A Minibinder for a Roadblock/LAMTOR2 Domain Protein

The starting design is a 94-residue minibinder that rests two helices against its target, a Roadblock/LAMTOR2 domain-containing protein from a Planctomycetota bacterium. All structures and binding outcomes described here are computed rather than measured.

Target sequence: MDEILVQLNRVRGVGGSLLCSADGLPIATALREGADESRLAAAVASLVESASRMASMLQLGSVASTAATSDTGSILLLAAGNAYLVIVADPAANLALLQLEAKPFVERIAQRLSL

Starting binder sequence: SSLEEKVNNLLEMNELAVRFLVERFKEGKVPNYKAVAERVKVFIENNTKRLEKLKAEAEKKGEGGKFQERFDKIEEYLKQLEELKKLLEEKAAQ

This is the structural model for those sequences.
């Protein structure tokens, strides 16, 4: 599983990646050295919870993606089966292009998880 | 999605959680014992609630026996996660 994330990290604008449950438990990791994996995972759990609550309140379906964007970088979350692919994106990254480029990786992860 | 799909997803997620955590623990790759133990605690709490909800839904549909083996396996994984959490907490105290 980690090898898929390592390959994803080669996409321009990706500074690291993590695969975790909706509860923020990591199940695969390819973060840069020095990254605080546990803090990222906890923050992701909070973001997933908030996005899911919003989708439920507005009678939207399941959350396919969400993002937090700032001047110093972005976090892109993509649903991959019953888990979430977390992409740490560089400040200049084009998130729409990143989501398009990440699609094959999401599909490979989802297939591996459905076993 | 169907009840069977929900049960299978819960089973797979718990299996993956156990496998990944055991592998990292054995390899000495747990980045922060205290923080990871806290994430495991939250996972157990949430997935115990999800399991009880699925059991109730299965019973309401008369399908409790159909999923009993899978429910038992999820409970076994959750028990293993509780023991792993305790080991992580012990390591954090060292």
């Amino acid at each position: 599983m980690d090898e898929i994330l390592v390959q994803l990290n080669r996409v321009r604008g990706v500074g690291g990646s993590l695969l975790c449950s909706a509860d923020g438990l990591p199940i695969a990791t390819a973060l840069r050295e020095g990254a605080d994996e546990s803090r990222l995972a906890a923050a992701v759990a909070s973001l997933v919870e908030s996005a899911s609550r919003m989708a439920s309140m507005l009678q939207l379906g399941s959350v396919a993606s969400t993002a937090a964007t700032s001047d110093t970088g972005s976090i892109l979350l993509l649903a991959a089966g019953n888990a979430y692919l977390v992409i740490v994106a560089d400040p200049a990254a084009n998130l729409a292009l990143l989501q398009l480029e990440a699609k094959p990786f999401v599909e490979r992860i989802a297939q591996r998880l459905s076993l | 999605s169907s009840l069977e799909e929900k049960v299978n997803n819960l089973l797979e997620m718990n299996e993956l959680a156990v496998r990944f955590l055991v592998e990292r623990f054995k390899e000495g790759k747990v980045p922060n014992y205290k923080a990871v133990a806290e994430r495991v605690k939250v996972f157990i709490e949430n997935n115990t609630k999800r399991l009880e909800k699925l059991k109730a839904e299965a019973e309401k549909k008369g399908e409790g026996g159909k999923f009993q083996e899978r429910f038992d396996k999820i409970e076994e994984y959750l028990k293993q996660l509780e023991e792993l959490k305790k080991l992580l907490e012990e390591k954090a105290a060292q």

On the binder's first helix, Met13 lies against target Ser21, Asn82 and Ala83, Leu16 meets target Leu113, Phe20 covers target Pro26, Ile27 and Ala28, and Arg24 forms a salt bridge with target Glu37. The second helix faces a target loop, where Phe43 rests on Ser21, Asp23 and Leu25. Binder Arg39, Asn46, Asn47 and Arg50 all make polar contacts with that loop's Asp23.

Every mutation is in the binder. Each mutant is built from, and compared with, the best design so far, called the reference.

1. The affinity of the Leu21Gln, Val42Ala mutant probably rises far above that of the starting design. Leu21, on the first helix, has no stable contact, whereas Gln21 lies against target Leu25 and hydrogen-bonds to the backbone of target Pro26. Position 42, on the second helix, only grazes target Asp23 with either side chain. The amide's new bond is a plausible source of the gain, although neither mutation is tested alone. Both are carried forward in the new reference.

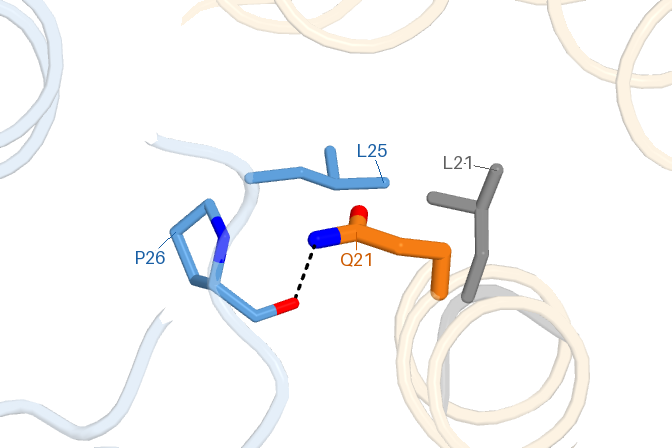
Leu21Gln is shown beside target Leu25 and Pro26, with the old side chain in gray, the new one in orange and target residues in blue. Each close-up shows one of several predicted models, with close polar atoms joined by dashes; a bond that most other predictions lack is treated as absent in the text.

2. According to the prediction, the Met13Arg, Phe20Leu, Arg50Lys mutant binds far worse than the reference. It has no reliable pose, so only its former contacts can be read. Met13 sits among target Ser21, Ile27, Asn82 and Ala83, Phe20 spans target Pro26 to Thr29, and Arg50 pairs with target Asp23. Burying a charge at 13 or shrinking the hydrophobic cover at 20 could each be costly.

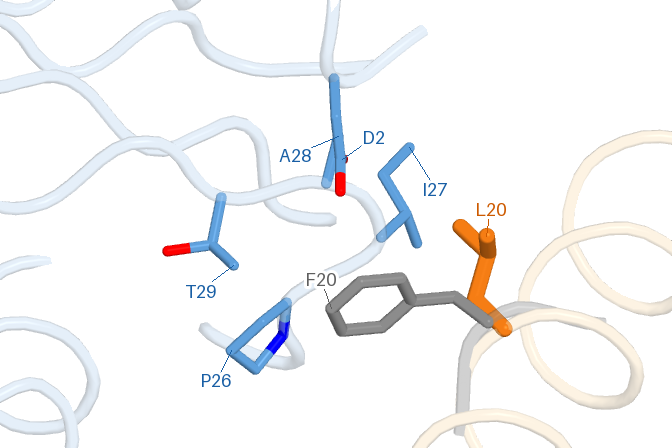
Phe20Leu is laid onto the reference pose near target Pro26, Ile27, Ala28 and Thr29.

3. Together, Arg39Asn, Asn46Ser and Arg50Lys are predicted to compromise affinity severely. All three original residues bond to target Asp23 from the second helix, and no dependable pose emerges once they are replaced. Arg39 reaches the Asp23 backbone while lying along target Gly24, Leu25 and Ala41, a span that the shorter asparagine probably cannot cover.

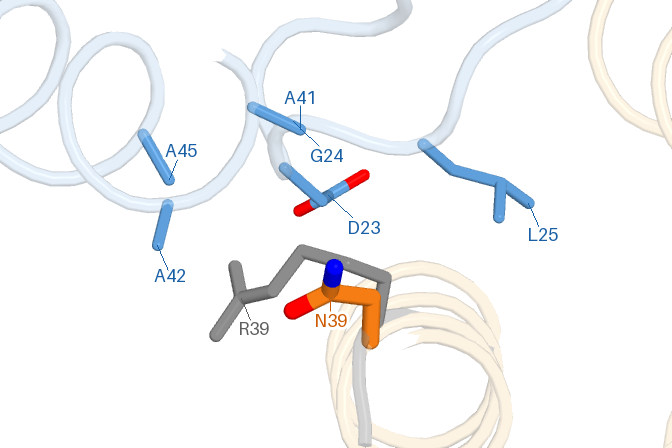
Arg39Asn is laid onto the reference pose near target Asp23, Gly24, Leu25 and Ala41.

4. After Leu16Ile, Phe43Met and Asn46Gln, the computed affinity is much lower. Ile16 keeps target Leu113 but loses Ile27, Met43 keeps target Asp23 but loses Ser21 and Leu25, and Gln46 no longer hydrogen-bonds to Asp23. The binder shifts, drawing its Met13 away from target Ser21, Ile27 and Ala83. These conservative substitutions suggest that side-chain shape matters here as well as chemical class.

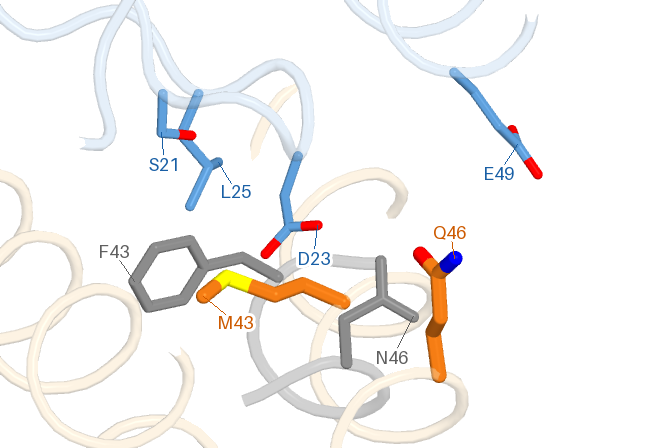
Phe43Met and Asn46Gln are shown with target Ser21, Asp23 and Leu25.

5. The predicted outcome for Asn32Asp, Arg39Tyr and Arg50Glu, relative to the reference, is a large loss. Loop position 32 remains at the fringe of target Ser38. Tyr39 gives up the arginine's hold on the Asp23 loop, instead bonding to the backbone of target Ser38 and resting on target Ala41 and Ala42. Glu50 forfeits the salt bridge to target Asp23, whose like charge may repel it.

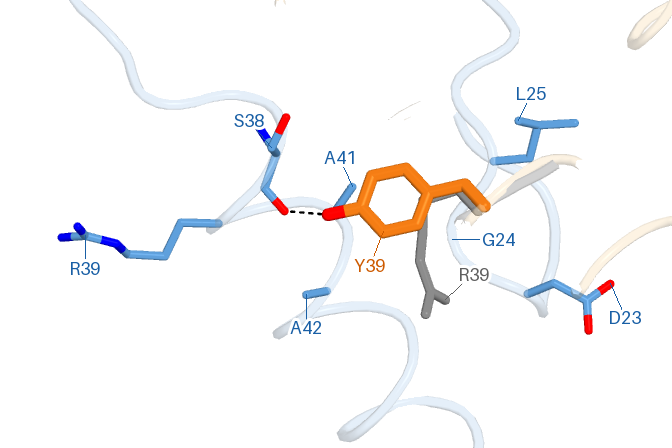
Arg39Tyr is shown with target Asp23, Leu25, Ser38, Ala41 and Ala42.

6. The affinity of the Ala17His, Phe20Lys, Arg24Val mutant probably sinks far below that of the reference. Its placement on the target is uncertain. Along the first helix, histidine may crowd target Leu25 and Ile27, which Ala17 just brushes. Lysine brings a charge to the largely nonpolar patch under Phe20, and valine cannot reproduce the salt bridge from Arg24 to target Glu37.

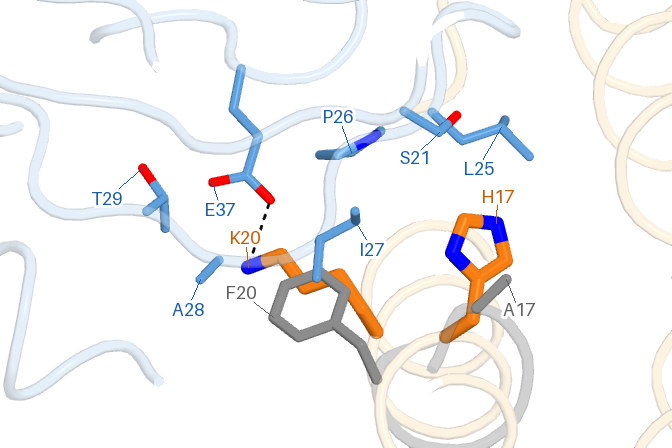
Phe20Lys and Ala17His are shown with target Leu25, Pro26, Ile27 and Ala28.

7. According to the prediction, the Leu16Tyr, Arg39Gln, Phe43Asp mutant binds much more weakly than the reference. No trustworthy complex is obtained. Tyrosine adds a hydroxyl where Leu16 meets target Ile27 and Leu113, and glutamine removes the positive charge of Arg39 from the target's Asp23 loop. Asp43 looks especially unsuitable, since it puts a carboxylate where a ring lay against target Asp23 and Leu25.

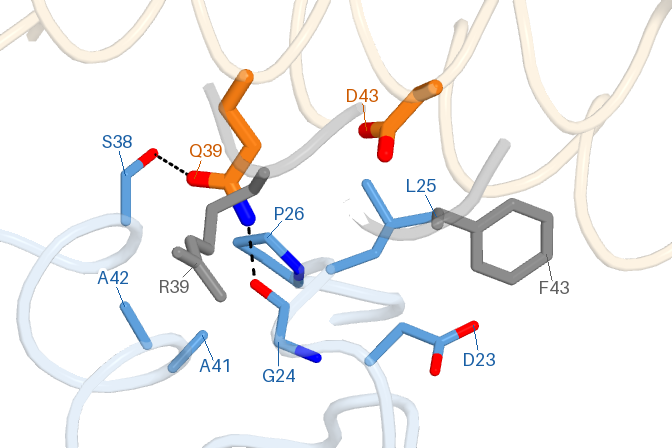
Arg39Gln and Phe43Asp are shown with target Asp23, Gly24 and Leu25.

8. The Ser1Met and Phe43His mutations are expected to compromise affinity heavily. The binder's first residue has no lasting contact in either form, which points to position 43. In this mutant, histidine retains target Leu25 but loses the phenylalanine's contacts with target Ser21 and Asp23. The more polar ring apparently gives up packing here without gaining a hydrogen bond.

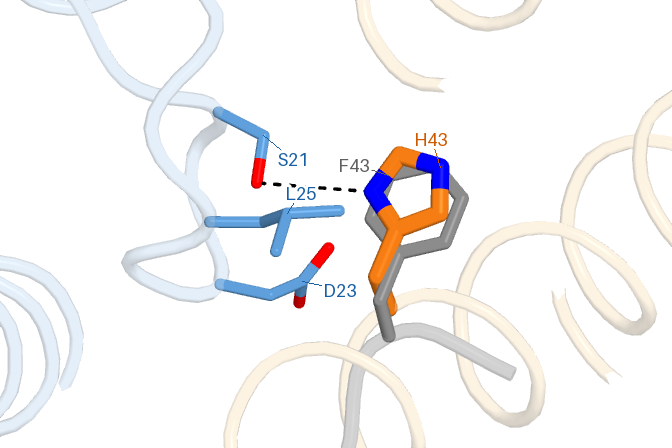
Phe43His is shown with target Ser21, Asp23 and Leu25.

9. After Leu16Gly, Ala17Tyr and Pro31Tyr, the modelled affinity is far lower. The mutant has no well-defined pose. Glycine removes the side chain that meets target Ile27 and Leu113 and may also loosen the first helix. Tyrosine adds considerable bulk both at 17, beside target Leu25, and in the loop where Pro31 touches target Glu37. Any of these could be responsible.

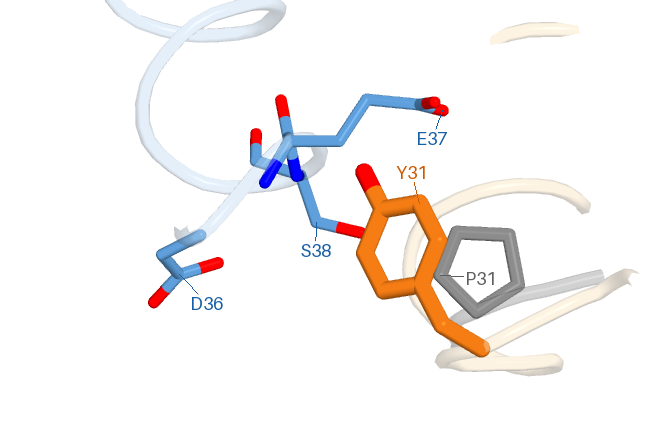
Pro31Tyr is laid onto the reference pose near target Asp36, Glu37 and Ser38.

10. For Gln21Glu and Asn46Glu, the computed outcome against the reference is a major loss. The pose is again unresolved, but both mutations replace an amide with a carboxylate. Glu21 cannot donate a hydrogen bond to the backbone of target Pro26, as glutamine can. Glu46 would bring a negative charge up to target Asp23, the former partner of Asn46.

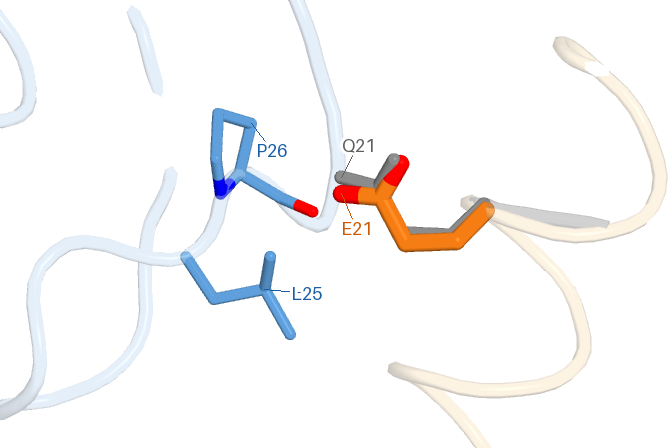
Gln21Glu is laid onto the reference pose beside target Leu25 and Pro26.

11. The affinity of the Ala17Glu, Ala35Leu, Asn46Asp mutant probably falls well short of the reference. The model cannot place it with confidence. Ala17 only skims target Leu25 and Ile27, a poor environment for a charge, while Ala35 on the second helix lies near target Ser38. Asp46 preserves the shape of asparagine but presumably turns a hydrogen bond with target Asp23 into repulsion.

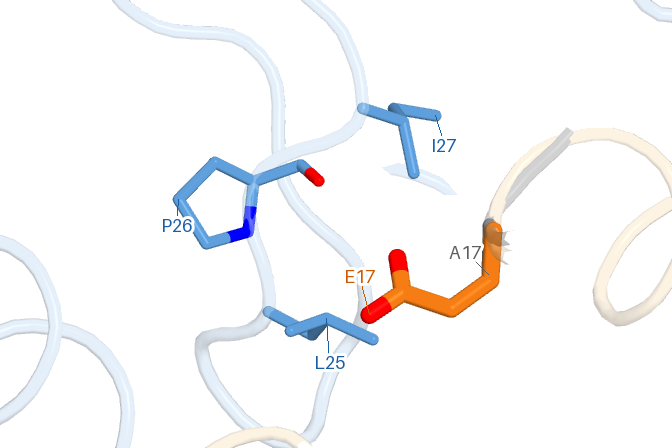
Ala17Glu is laid onto the reference pose near target Leu25, Pro26 and Ile27.

12. According to the prediction, the Asn9Ser, Met13Phe mutant binds far less well than the reference. The local contacts do not explain this: Ser9 gains a hydrogen bond to target Asn82, and Phe13 keeps all the methionine's partners. Elsewhere, binder Phe43 and Asn47 lose target Asp23, and binder Pro31 loses target Glu37. The rigid ring may alter how the binder seats.

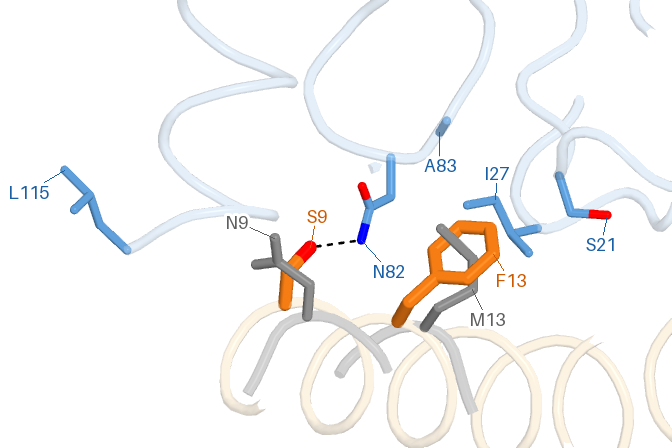
Met13Phe and Asn9Ser are shown with target Ser21, Ile27, Asn82 and Ala83.

13. The Leu16Phe, Phe43His and Arg50Lys mutations are predicted to boost affinity. Phe16 keeps target Ile27 and Leu113 and extends to target Met1 and Arg112. His43 lies against target Ser21 and Leu25 and hydrogen-bonds to Ser21, a bond absent in mutant 8. Lys50 loses the salt bridge to target Asp23 and only brushes target Ala22, while Asn47 also loses its bond to Asp23. Broader packing and the new bond may outweigh these losses, but no single mutation can be credited. All three pass into the new reference.

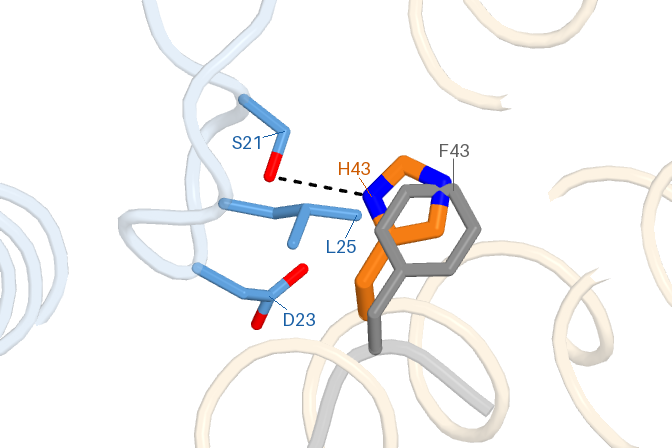
Phe43His is shown beside target Ser21, Asp23 and Leu25.

14. After Leu10Val and Arg24Ile, the expected affinity is much lower. No credible pose is found. Leu10 scarcely reaches target Asn82, so the loss of the salt bridge from Arg24 to target Glu37 is the more evident explanation. Both new residues are also beta-branched and could weaken the first helix.

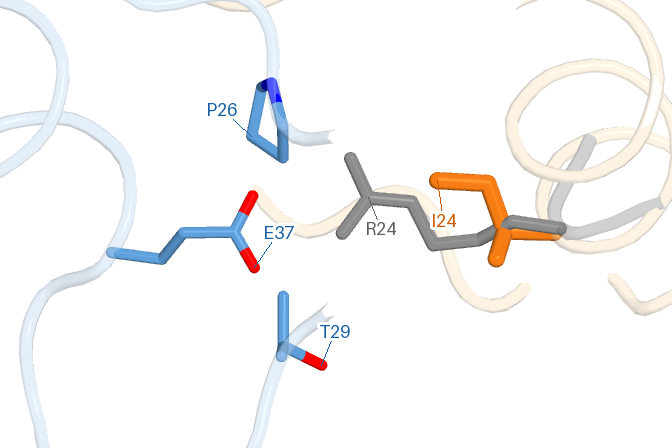
Arg24Ile is laid onto the reference pose near target Pro26, Thr29 and Glu37.

15. The modelled outcome for Val40Ile and His43Met, compared with the reference, is a large loss. On the second helix, Ile40 meets target Leu25 just as valine does. Met43 touches target Asp23 and Leu25 but loses both the packing and the hydrogen bond with target Ser21. As in mutant 4, a flexible methionine seems a poor substitute for a ring.

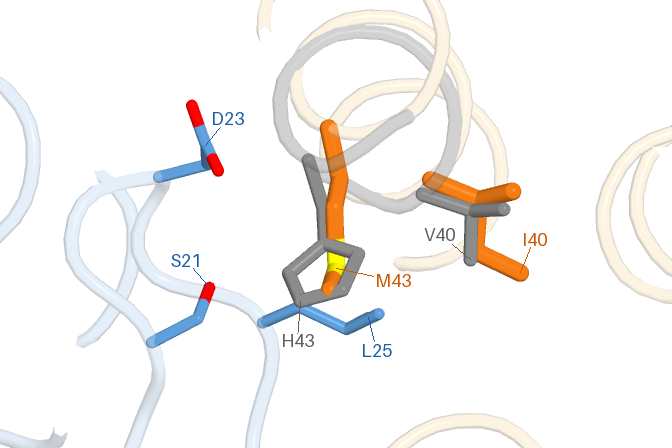
His43Met and Val40Ile are shown with target Ser21, Asp23 and Leu25.

16. The affinity of the Phe16Arg, Arg24Lys mutant probably drops far below that of the reference. Arg16 loses target Met1 and only grazes target Ile27, Arg112 and Leu113, a mostly hydrophobic site whose arginine may repel it. Lys24 keeps its charge yet loses the salt bridge to target Glu37, suggesting that this pairing needs the reach of arginine.

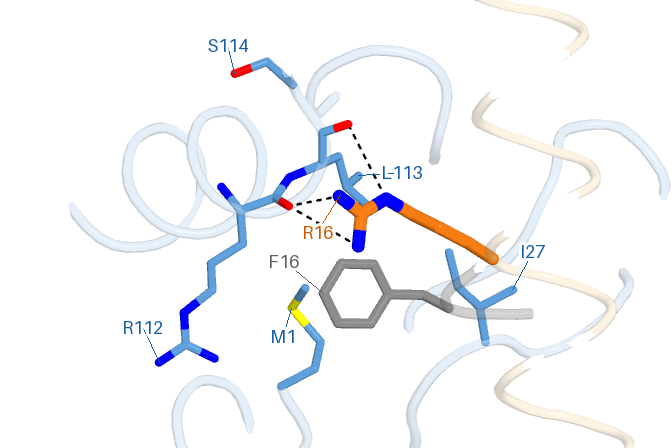
Phe16Arg is shown with target Met1, Ile27, Arg112 and Leu113.

17. According to the prediction, the Ala17Leu, Asn47Tyr mutant binds much worse than the reference. Both positions go from marginal to close contact: Leu17 packs against target Leu25 and Ile27, while Tyr47 meets target Ser21 and bonds to the backbones of target Ala22 and Asn82. However, binder Met13 loses target Ser21 and binder Phe16 loses target Ile27. The added bulk may displace more valuable packing.

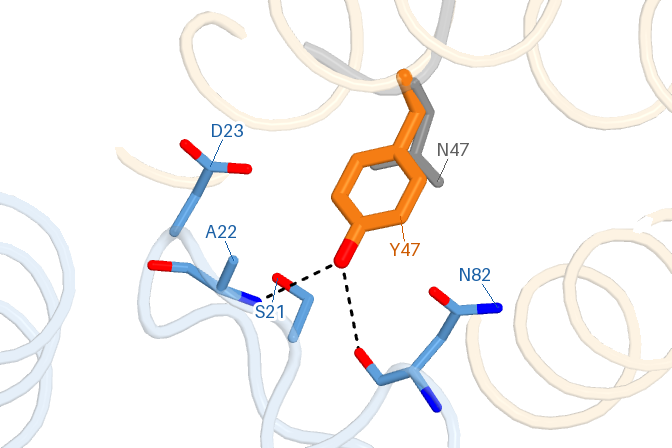
Asn47Tyr is shown with target Ser21, Ala22, Asp23 and Asn82.

18. The Asn8Thr and Asn46Gly mutations are predicted to leave affinity about unchanged. Asn8, on the first helix, only skirts target Leu113 and Leu115, whereas Thr8 rests on target Ser114. Gly46 gives up the hydrogen bond to target Asp23, so that bond is either dispensable or offset by the new contact. Neither mutation is kept.

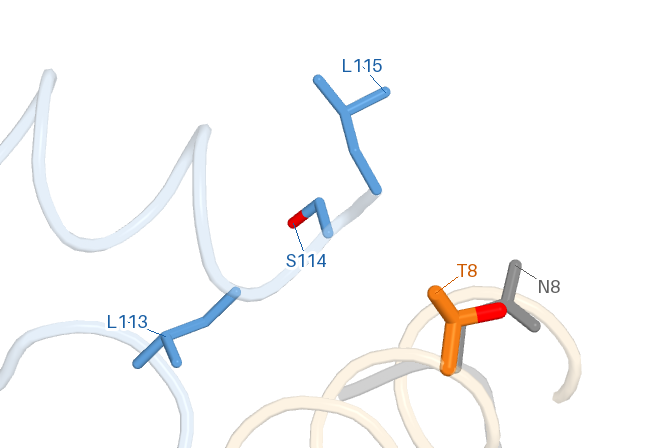
Asn8Thr is shown with target Leu113, Ser114 and Leu115.

The best design overall is mutant 13, which combines Leu16Phe, Leu21Gln, Val42Ala, Phe43His and Arg50Lys. Its interface is modelled with confidence, and it is predicted to bind far better than the starting design.

Final binder sequence: SSLEEKVNNLLEMNEFAVRFQVERFKEGKVPNYKAVAERVKAHIENNTKKLEKLKAEAEKKGEGGKFQERFDKIEEYLKQLEELKKLLEEKAAQ

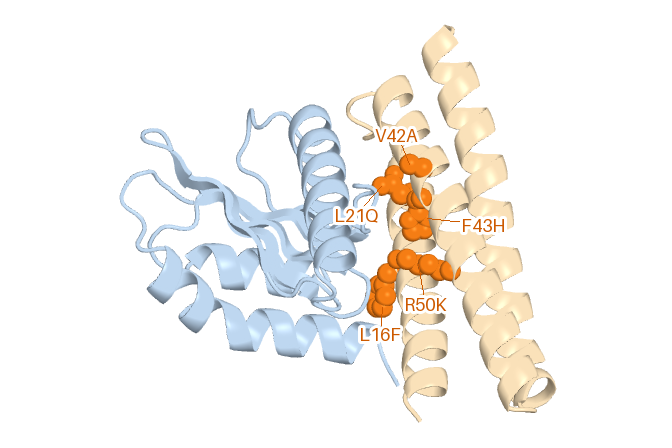
The final complex is shown with the target in pale blue, the binder in pale orange and side chains that differ from the start as orange spheres.

Because the mutations come in groups, preferences at single positions remain inferences. On the first helix, the predictions favor a hydrophobic face over target Ile27 and its neighbors: flexible methionine at 13, phenylalanine at 16 and 20, and a small alanine at 17. Beside that face, they favor Gln21 bonding to the backbone of target Pro26 and Arg24 pairing with target Glu37.

On the second helix, the predictions favor Arg39 along the target's Asp23 loop and a ring at 43 against target Ser21 and Leu25. Histidine is favored there only in the company of Phe16 and Lys50, where it bonds to Ser21. The side-chain bonds from binder positions 46, 47 and 50 to target Asp23 appear less essential. The predictions argue against acidic residues near target Asp23, charges on the hydrophobic face, replacement of Arg24 or Arg39, and added bulk at 13, 17 or 47, even where it preserves or creates local contacts.